The target was methylated-DNA--[protein]-cysteine S-methyltransferase from Erysipelothrix.

Target sequence: MKYTEFKHGDLILYLVKDGDALCYLGNDIDEMHTMFPNALVSSDAFQIECEQLTEYFDGKRKAFTLDLQPKGTAFQESVWNILNSIPFGTAVTYSDVAEKLGDKKKVRAVASAIGKNPIMIITPCHRVLGKDGKLHGFRGGLAMKSTLLNHESITH

Starting binder sequence: QRRRRRRRRLRRARERLARRRRRIQAQIFRAFLAALSIAEARGAGRGGVLRILREFKERMADLEVQFNNRLRRARRRQAQ

Predicted starting complex, target first:
Amino acid sequence: MKYTEFKHGDLILYLVKDGDALCYLGNDIDEMHTMFPNALVSSDAFQIECEQLTEYFDGKRKAFTLDLQPKGTAFQESVWNILNSIPFGTAVTYSDVAEKLGDKKKVRAVASAIGKNPIMIITPCHRVLGKDGKLHGFRGGLAMKSTLLNHESITH
Amino acid sequence: QRRRRRRRRLRRARERLARRRRRIQAQIFRAFLAALSIAEARGAGRGGVLRILREFKERMADLEVQFNNRLRRARRRQAQ
């Protein structure tokens, strides 16, 4: 496994690859090292990922074209796949995601899976809001969620 | 012998890049189908559907550019 640090202005992110596929993006170095204790630094392995992230934050890219292999349960991965369909500048509710899975009753389980999204930003869990428009949770912290929503001009 | 090793390295690099392309194509297709399903459930008009199709086409084109650029770089490395 390989990891790198990505910087854009004051923002610092950490990326992890297993082979050729991205499996983690987060803003907490201790979390990254706990989850991937054997990952070795290699900035050269992340050229395309870092290029697309730079383009995203510069307002030049609205969708990512990257090889993703998040690791989770079948339920978690089905939730994350739905998140990948939410367009830039669009928000949905937790109930919308549960309904797309075919079971409106699983809103709490969906919220838990969204909160465990290992690849923030690229799998756009920040685009899921409560019905009241409130920021209910985000693995990177609510300040980061608000920053991403403002970047995408999503009213919250 | 040197040419055979170089051709084998290039073939392996091309195969790795092709596997990556297939995985990303599958991801783009899944996202596209899910986006259409959500748009239908929300009663999106023709403009909403066309935007989803445009994004799908743009992501597929971006992937082809990525694949071709990486293959070109792999060919240059093996020729040196």

Every structure described here, and every gain, loss or lack of change, was computed rather than measured.

The first variant, R30T+D62E, was predicted to bind better than the starting design. On binder helix 2, E62 kept the aspartate's salt bridge to target R61 and hydrogen bond to target T65, and its longer side chain also packed against T65. On helix 1, position 30 traded a light touch on target N81 for one on S85. The added packing may have helped, though neither edit was tested alone. This variant became the working design.

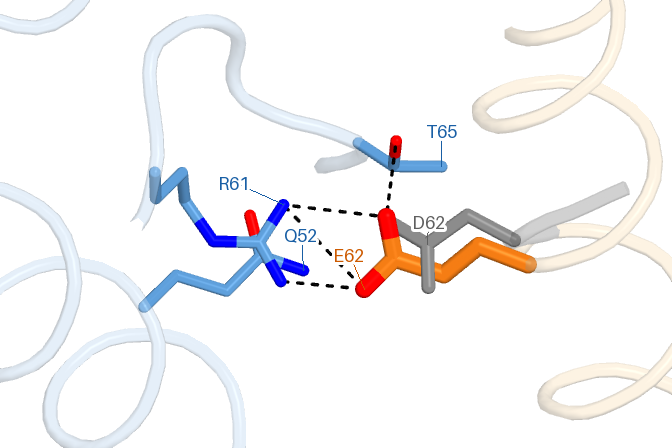
D62E beside target Q52, R61 and T65, with the old side chain in gray, the new one in orange and target residues in blue. Dashes in these pictures mark polar contacts in a single prediction; some don't hold up in repeat predictions, and the text doesn't count them.

With R20Q+R42F+Q66Y, predicted affinity decreased sharply. Binder R20 had rested against target D67, while R42 and Q66 had hydrogen-bonded to the target backbone at A91 and T65. The variant could not be placed reliably, so its contacts were unknown, but bulky rings may have been poor substitutes for those two polar groups.

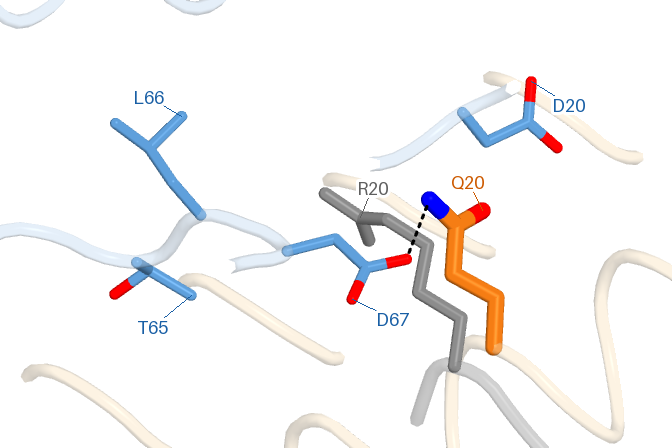
R20Q with target D20, T65, L66 and D67.

Q27Y+I28F+L63S scored far below the working design. Both rings found partners: Y27 hydrogen-bonded to target N81, and F28 lay against target A63, F64 and T65. However, S63 gave up most of leucine's contact with target T65, and binder R42 lost its backbone bond. The rings may have shifted helix 1, gaining contacts at the expense of existing ones.

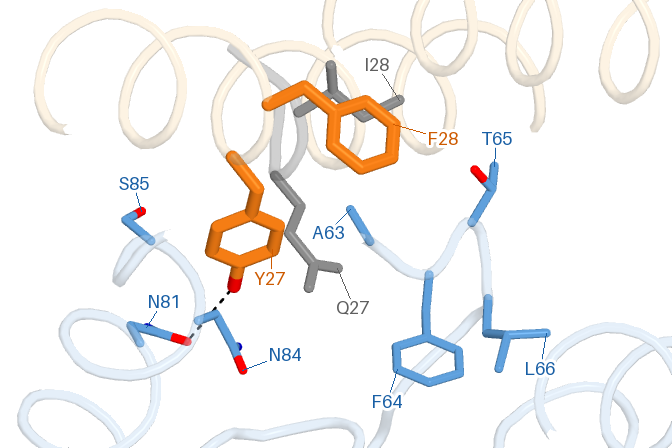
Q27Y and I28F among target A63, F64, T65, N81 and N84.

T30A+R42L was less likely to bind, by the model. Neither new side chain held a lasting contact with the target. Leucine cannot supply arginine's side-chain hydrogen bonds, so losing the link to the backbone of target A91 was a plausible cause, although T30's light touch on target S85 also disappeared.

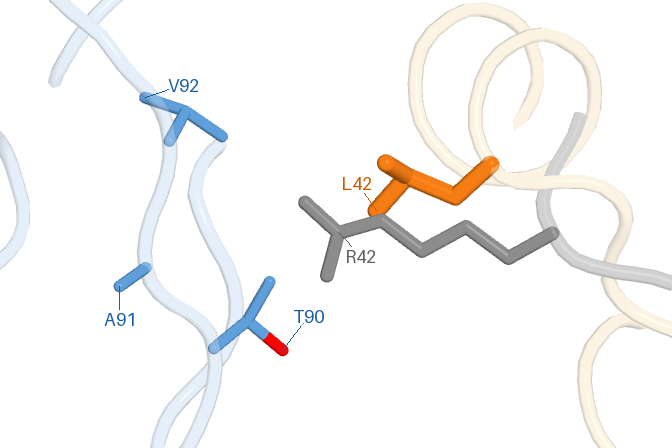
R42L near target T90, A91 and V92.

For A31I+E62P, predicted affinity was much lower, and no dependable binding arrangement emerged. Binder A31 had sat against target S85, where isoleucine may have been too large. Proline removed the carboxylate that paired with target R61, and it also tends to break helices.

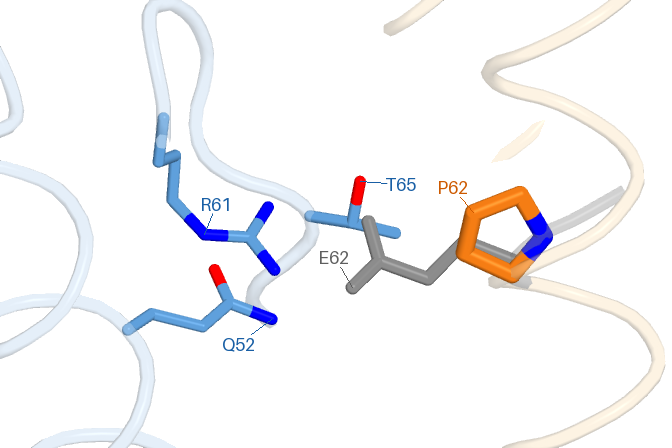
E62P superimposed on the earlier design's pose, beside target Q52, R61 and T65.

R20Y+I24V+R51Y was predicted to bind far worse. Binder Y20 and V24 both still met target D67, though valine lost isoleucine's contact with target L66. Y51 grazed target K62, whereas R51 had had no steady partner. These modest changes did not explain so large a drop.

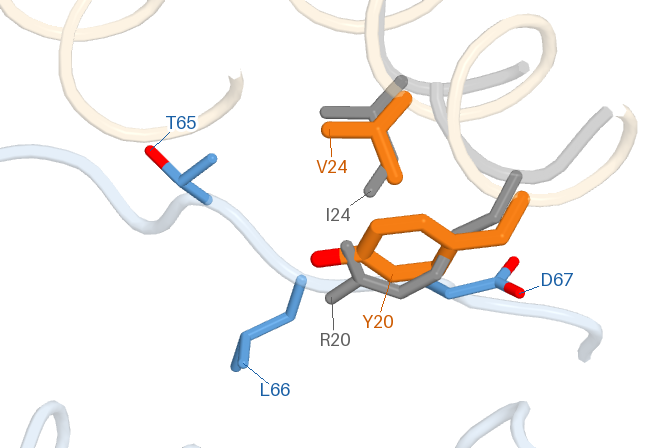
I24V and R20Y against target T65, L66 and D67.

R23Y+E62S+Q66T made the design much less likely to bind, by the model, which left its position uncertain. The edits removed the charges behind salt bridges to target D67 and R61, and shortened the side chain that had reached the backbone of target T65. Both helices may thus have lost polar anchors at once.

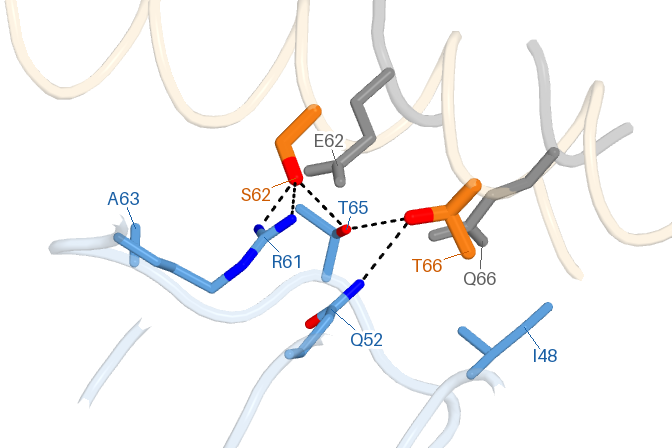
E62S and Q66T with target I48, R61 and T65.

Predicted affinity decreased steeply with R20I+I24T+R42V+E62R, and no trustworthy complex was obtained. E62R put a positive charge where an acid had paired with target R61, suggesting repulsion. The other edits altered residues that had packed against target L66 and D67 or bonded to target A91, so the blame could not be isolated.

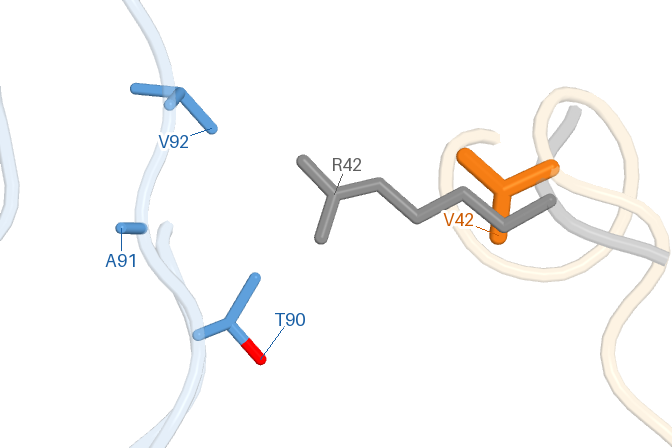
R42V overlaid on the earlier design's pose, near target T90, A91 and V92.

Q27M+I38N+R59F+R70V scored far below the working design and could not be positioned with confidence. Of the replaced residues, only R59 had been firmly engaged, lying along target A63 and hydrogen-bonding to the backbone of target F64. A phenylalanine side chain cannot make that bond, which may have contributed.

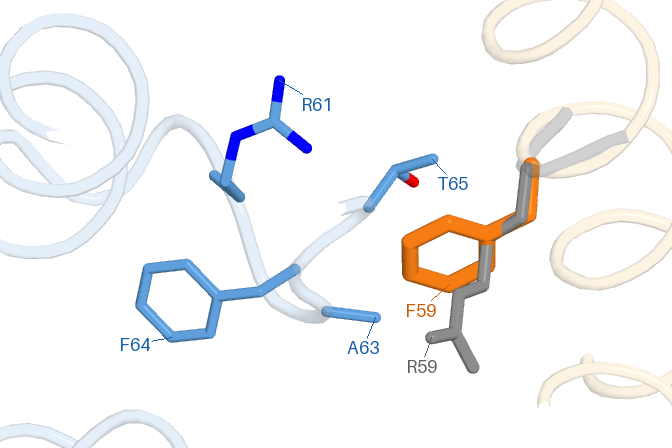
R59F superimposed on the earlier design's pose, with target R61, A63, F64 and T65.

A31T+R51Y+E62Y was predicted to bind much worse, with no reliable placement. Binder R51 had had no steady contact to lose. The more apparent risks were removing the acid opposite target R61 and enlarging the small residue against target S85.

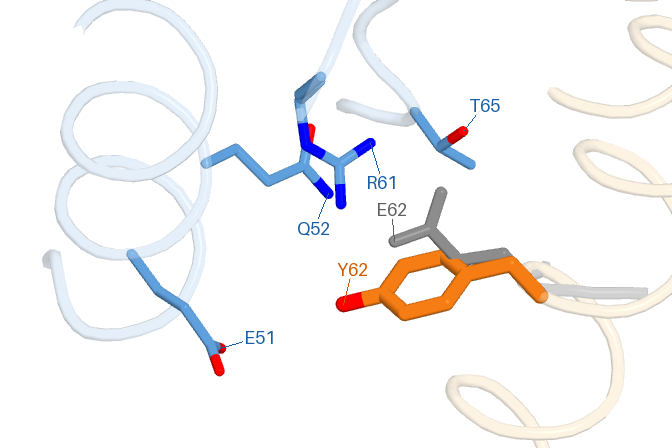
E62Y overlaid on the earlier design's pose, beside target E51, Q52, R61 and T65.

With I28V+S37N, predicted affinity was far lower and the bound arrangement was uncertain. Binder I28 had only brushed target T65, as S37 had target K100. Such faint contacts did not account for the result.

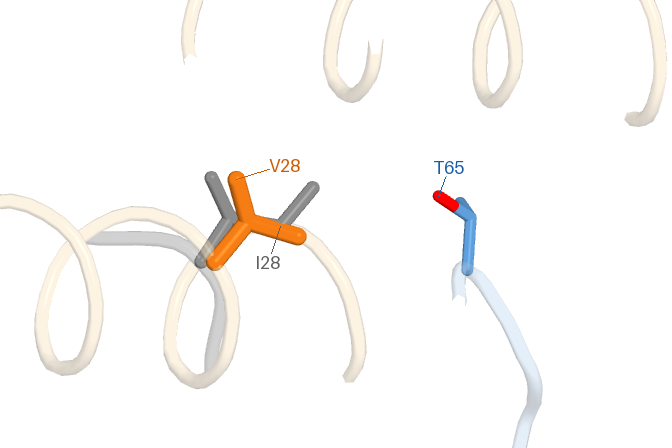
I28V next to target T65.

A31D+S37D+R59I was far less likely to bind, by the model, and yielded no convincing complex. Aspartate at 31 put a charge where a methyl group had met target S85, while isoleucine at 59 could not keep the bond to the backbone of target F64. Either could have outweighed any attraction between binder D37 and target K100.

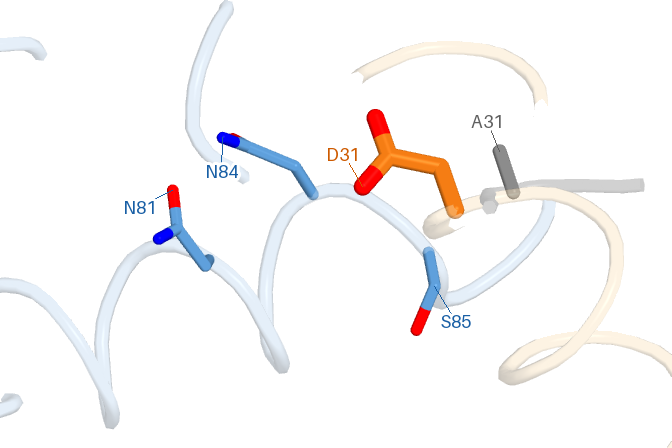
A31D near target N81, N84 and S85.

With R20S+I24V+R59Q, predicted affinity increased. Serine's hydroxyl hydrogen-bonded to target D67, where arginine had only packed, and V24 nestled against target T65, L66 and D67. Q59 preserved the bond to the backbone of target F64 and added one to T65, suggesting that this position needed a hydrogen-bond donor more than a charge. Binder R23 also reached target Q69. All three edits entered the working design.

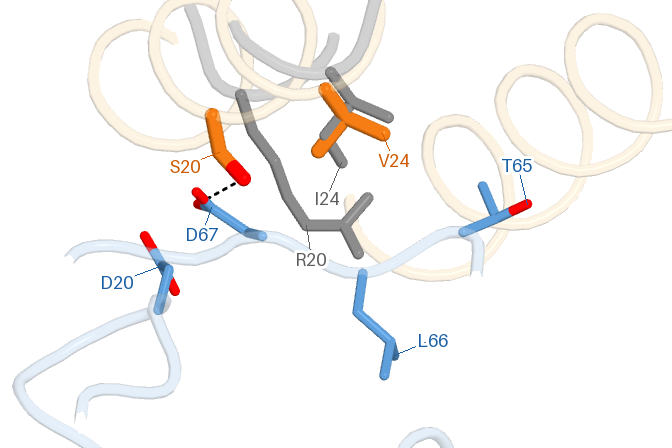
I24V and R20S with target D20, T65, L66 and D67.

L17A+R23W+R42D+L63F scored far below the updated working design, and its placement was unresolved. Tryptophan could not replace R23's salt bridge to target D67, and aspartate was a short, oppositely charged substitute for the arginine bonded to target A91. Either was a plausible cause, though contacts with target D20 and T65 were also at stake.

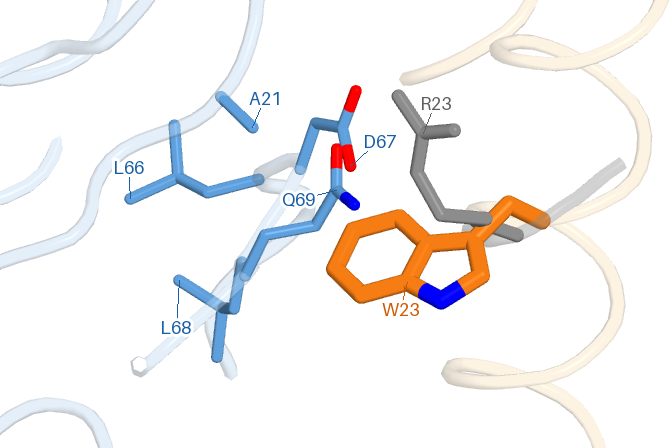
R23W superimposed on the earlier design's pose, near target D67, L68 and Q69.

T30R+A34L was predicted to bind better. Binder A34 had met only target S85, whereas leucine spread across target N81, I82 and S85, apparently filling available space. The restored R30 leaned on target N81, and binder R42 gained a salt bridge to target D96, although binder Q59 and L63 loosened their hold on target T65. Both edits were carried forward.

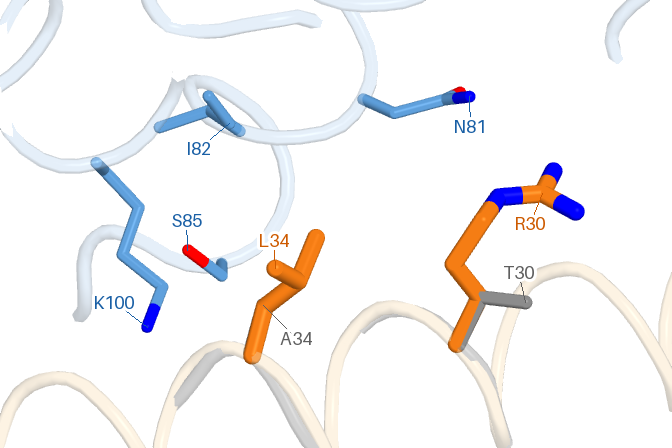
A34L and T30R beside target N81, I82, S85 and K100, with the old binder overlaid on the new pose.

For S20N+R51W+Q59F, predicted affinity was much lower, and the model settled on no clear complex. As before, phenylalanine at 59 removed the donor to the backbone of target F64. The variant also replaced the serine bonded to target D67 and added bulk near target P87 and T90, so the cause remained open.

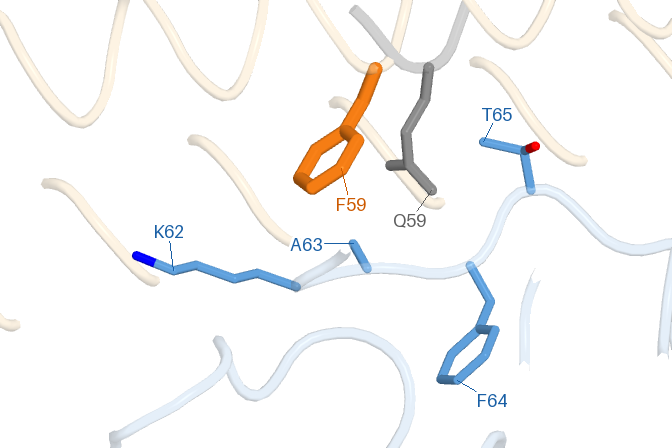
Q59F with target K62, A63, F64 and T65.

R23I+V24I was much less likely to bind, by the model, and lacked a credible placement. Isoleucine at 24 had been tolerated in earlier working designs. That pointed toward R23I, which removed the side chain that paired with target D67 and lay against target Q69.

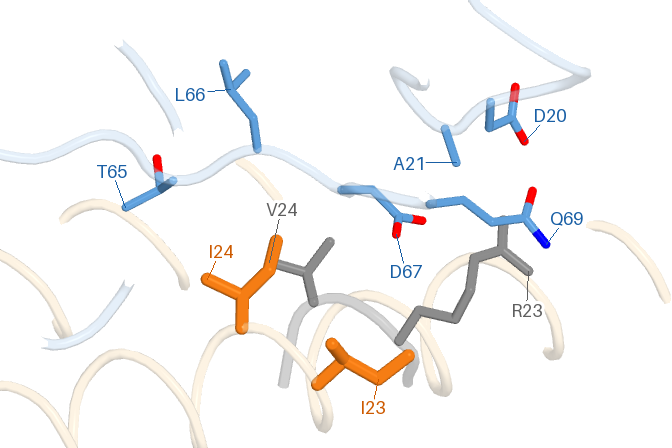
V24I and R23I near target L66, D67 and Q69.

A41D+L63N+Q66N+N69R scored above the working design. Two previously unengaged positions formed salt bridges, D41 with target K100 and R69 with target E51. N66 kept the bond to the backbone of target T65 and added packing against target I48, while N63 stayed marginal. Binder R70 paired with target E49, despite approaching the like-charged target K17. Matching charges plausibly helped, and all four edits were kept.

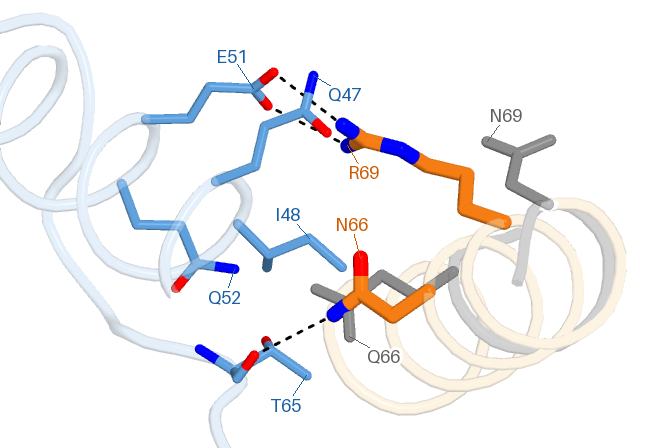
Q66N and N69R with target I48, E51 and T65.

With I28L+L33V+R70M, predicted affinity was essentially unchanged. Position 28 still only grazed target T65, and position 33 had no steady partner. M70 retained the packing against target I48 while shedding both the attraction to target E49 and the repulsion from target K17, effects that may have cancelled. These edits were not adopted.

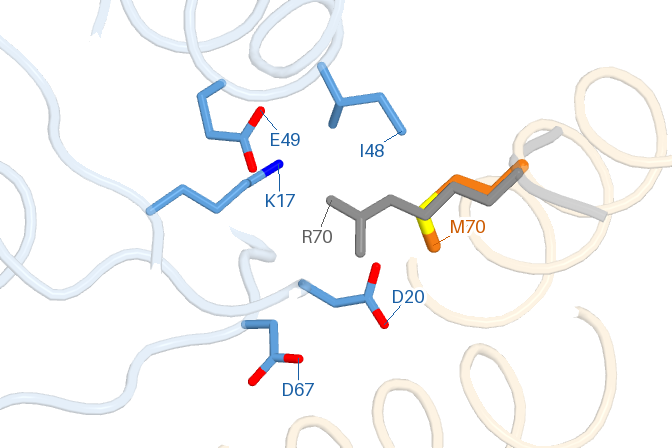
R70M among target K17, I48 and E49.

The best design overall therefore differed from the start by R20S+I24V+A34L+A41D+R59Q+D62E+L63N+Q66N+N69R, with position 30 back at arginine. It was predicted to bind far better than the starting design, and its interface was modelled with confidence.

Final binder sequence: QRRRRRRRRLRRARERLARSRRRVQAQIFRAFLLALSIAEDRGAGRGGVLRILREFKEQMAENEVNFNRRLRRARRRQAQ

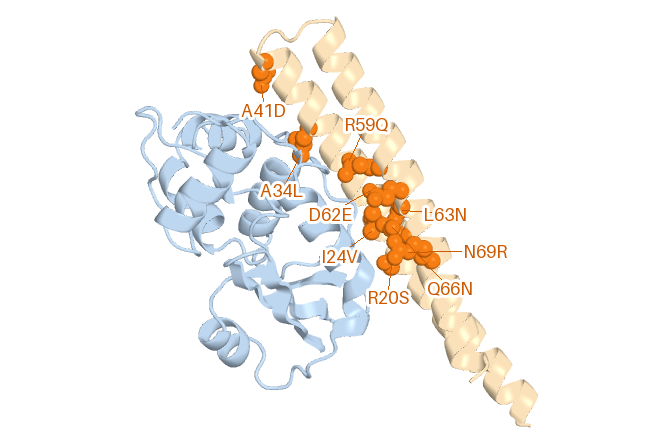
The whole final complex, with the target in pale blue, the binder in pale orange and side chains that differ from the start as orange spheres.

Against this target, the predictions favored a polar grip on the target stretch from R61 to Q69. On binder helix 1, that meant S20 and R23 engaging target D67, a modest aliphatic residue at 24, and Q27 bonding to the target backbone. On helix 2, it meant an acid at 62 opposite target R61, with side chains able to hydrogen-bond to the target backbone at 59 (arginine or glutamine) and 66 (glutamine or asparagine).

Around target N81, I82 and S85, the favored binder had R30, a small A31 and a larger hydrophobic L34. Complementary charges extended the interface, with binder D41 and R42 facing target K100 and D96, and binder R16, R69 and R73 facing target D20, E51 and D44. The charge at binder position 70 appeared dispensable.

The predictions disfavored variants that replaced R23 or R42, removed the acid at 62, put a hydrophobic side chain at 59 or enlarged A31, and every variant that introduced an aromatic ring scored far below its working design. Because edits always came in groups, these preferences were inferences from recurring patterns rather than isolated effects.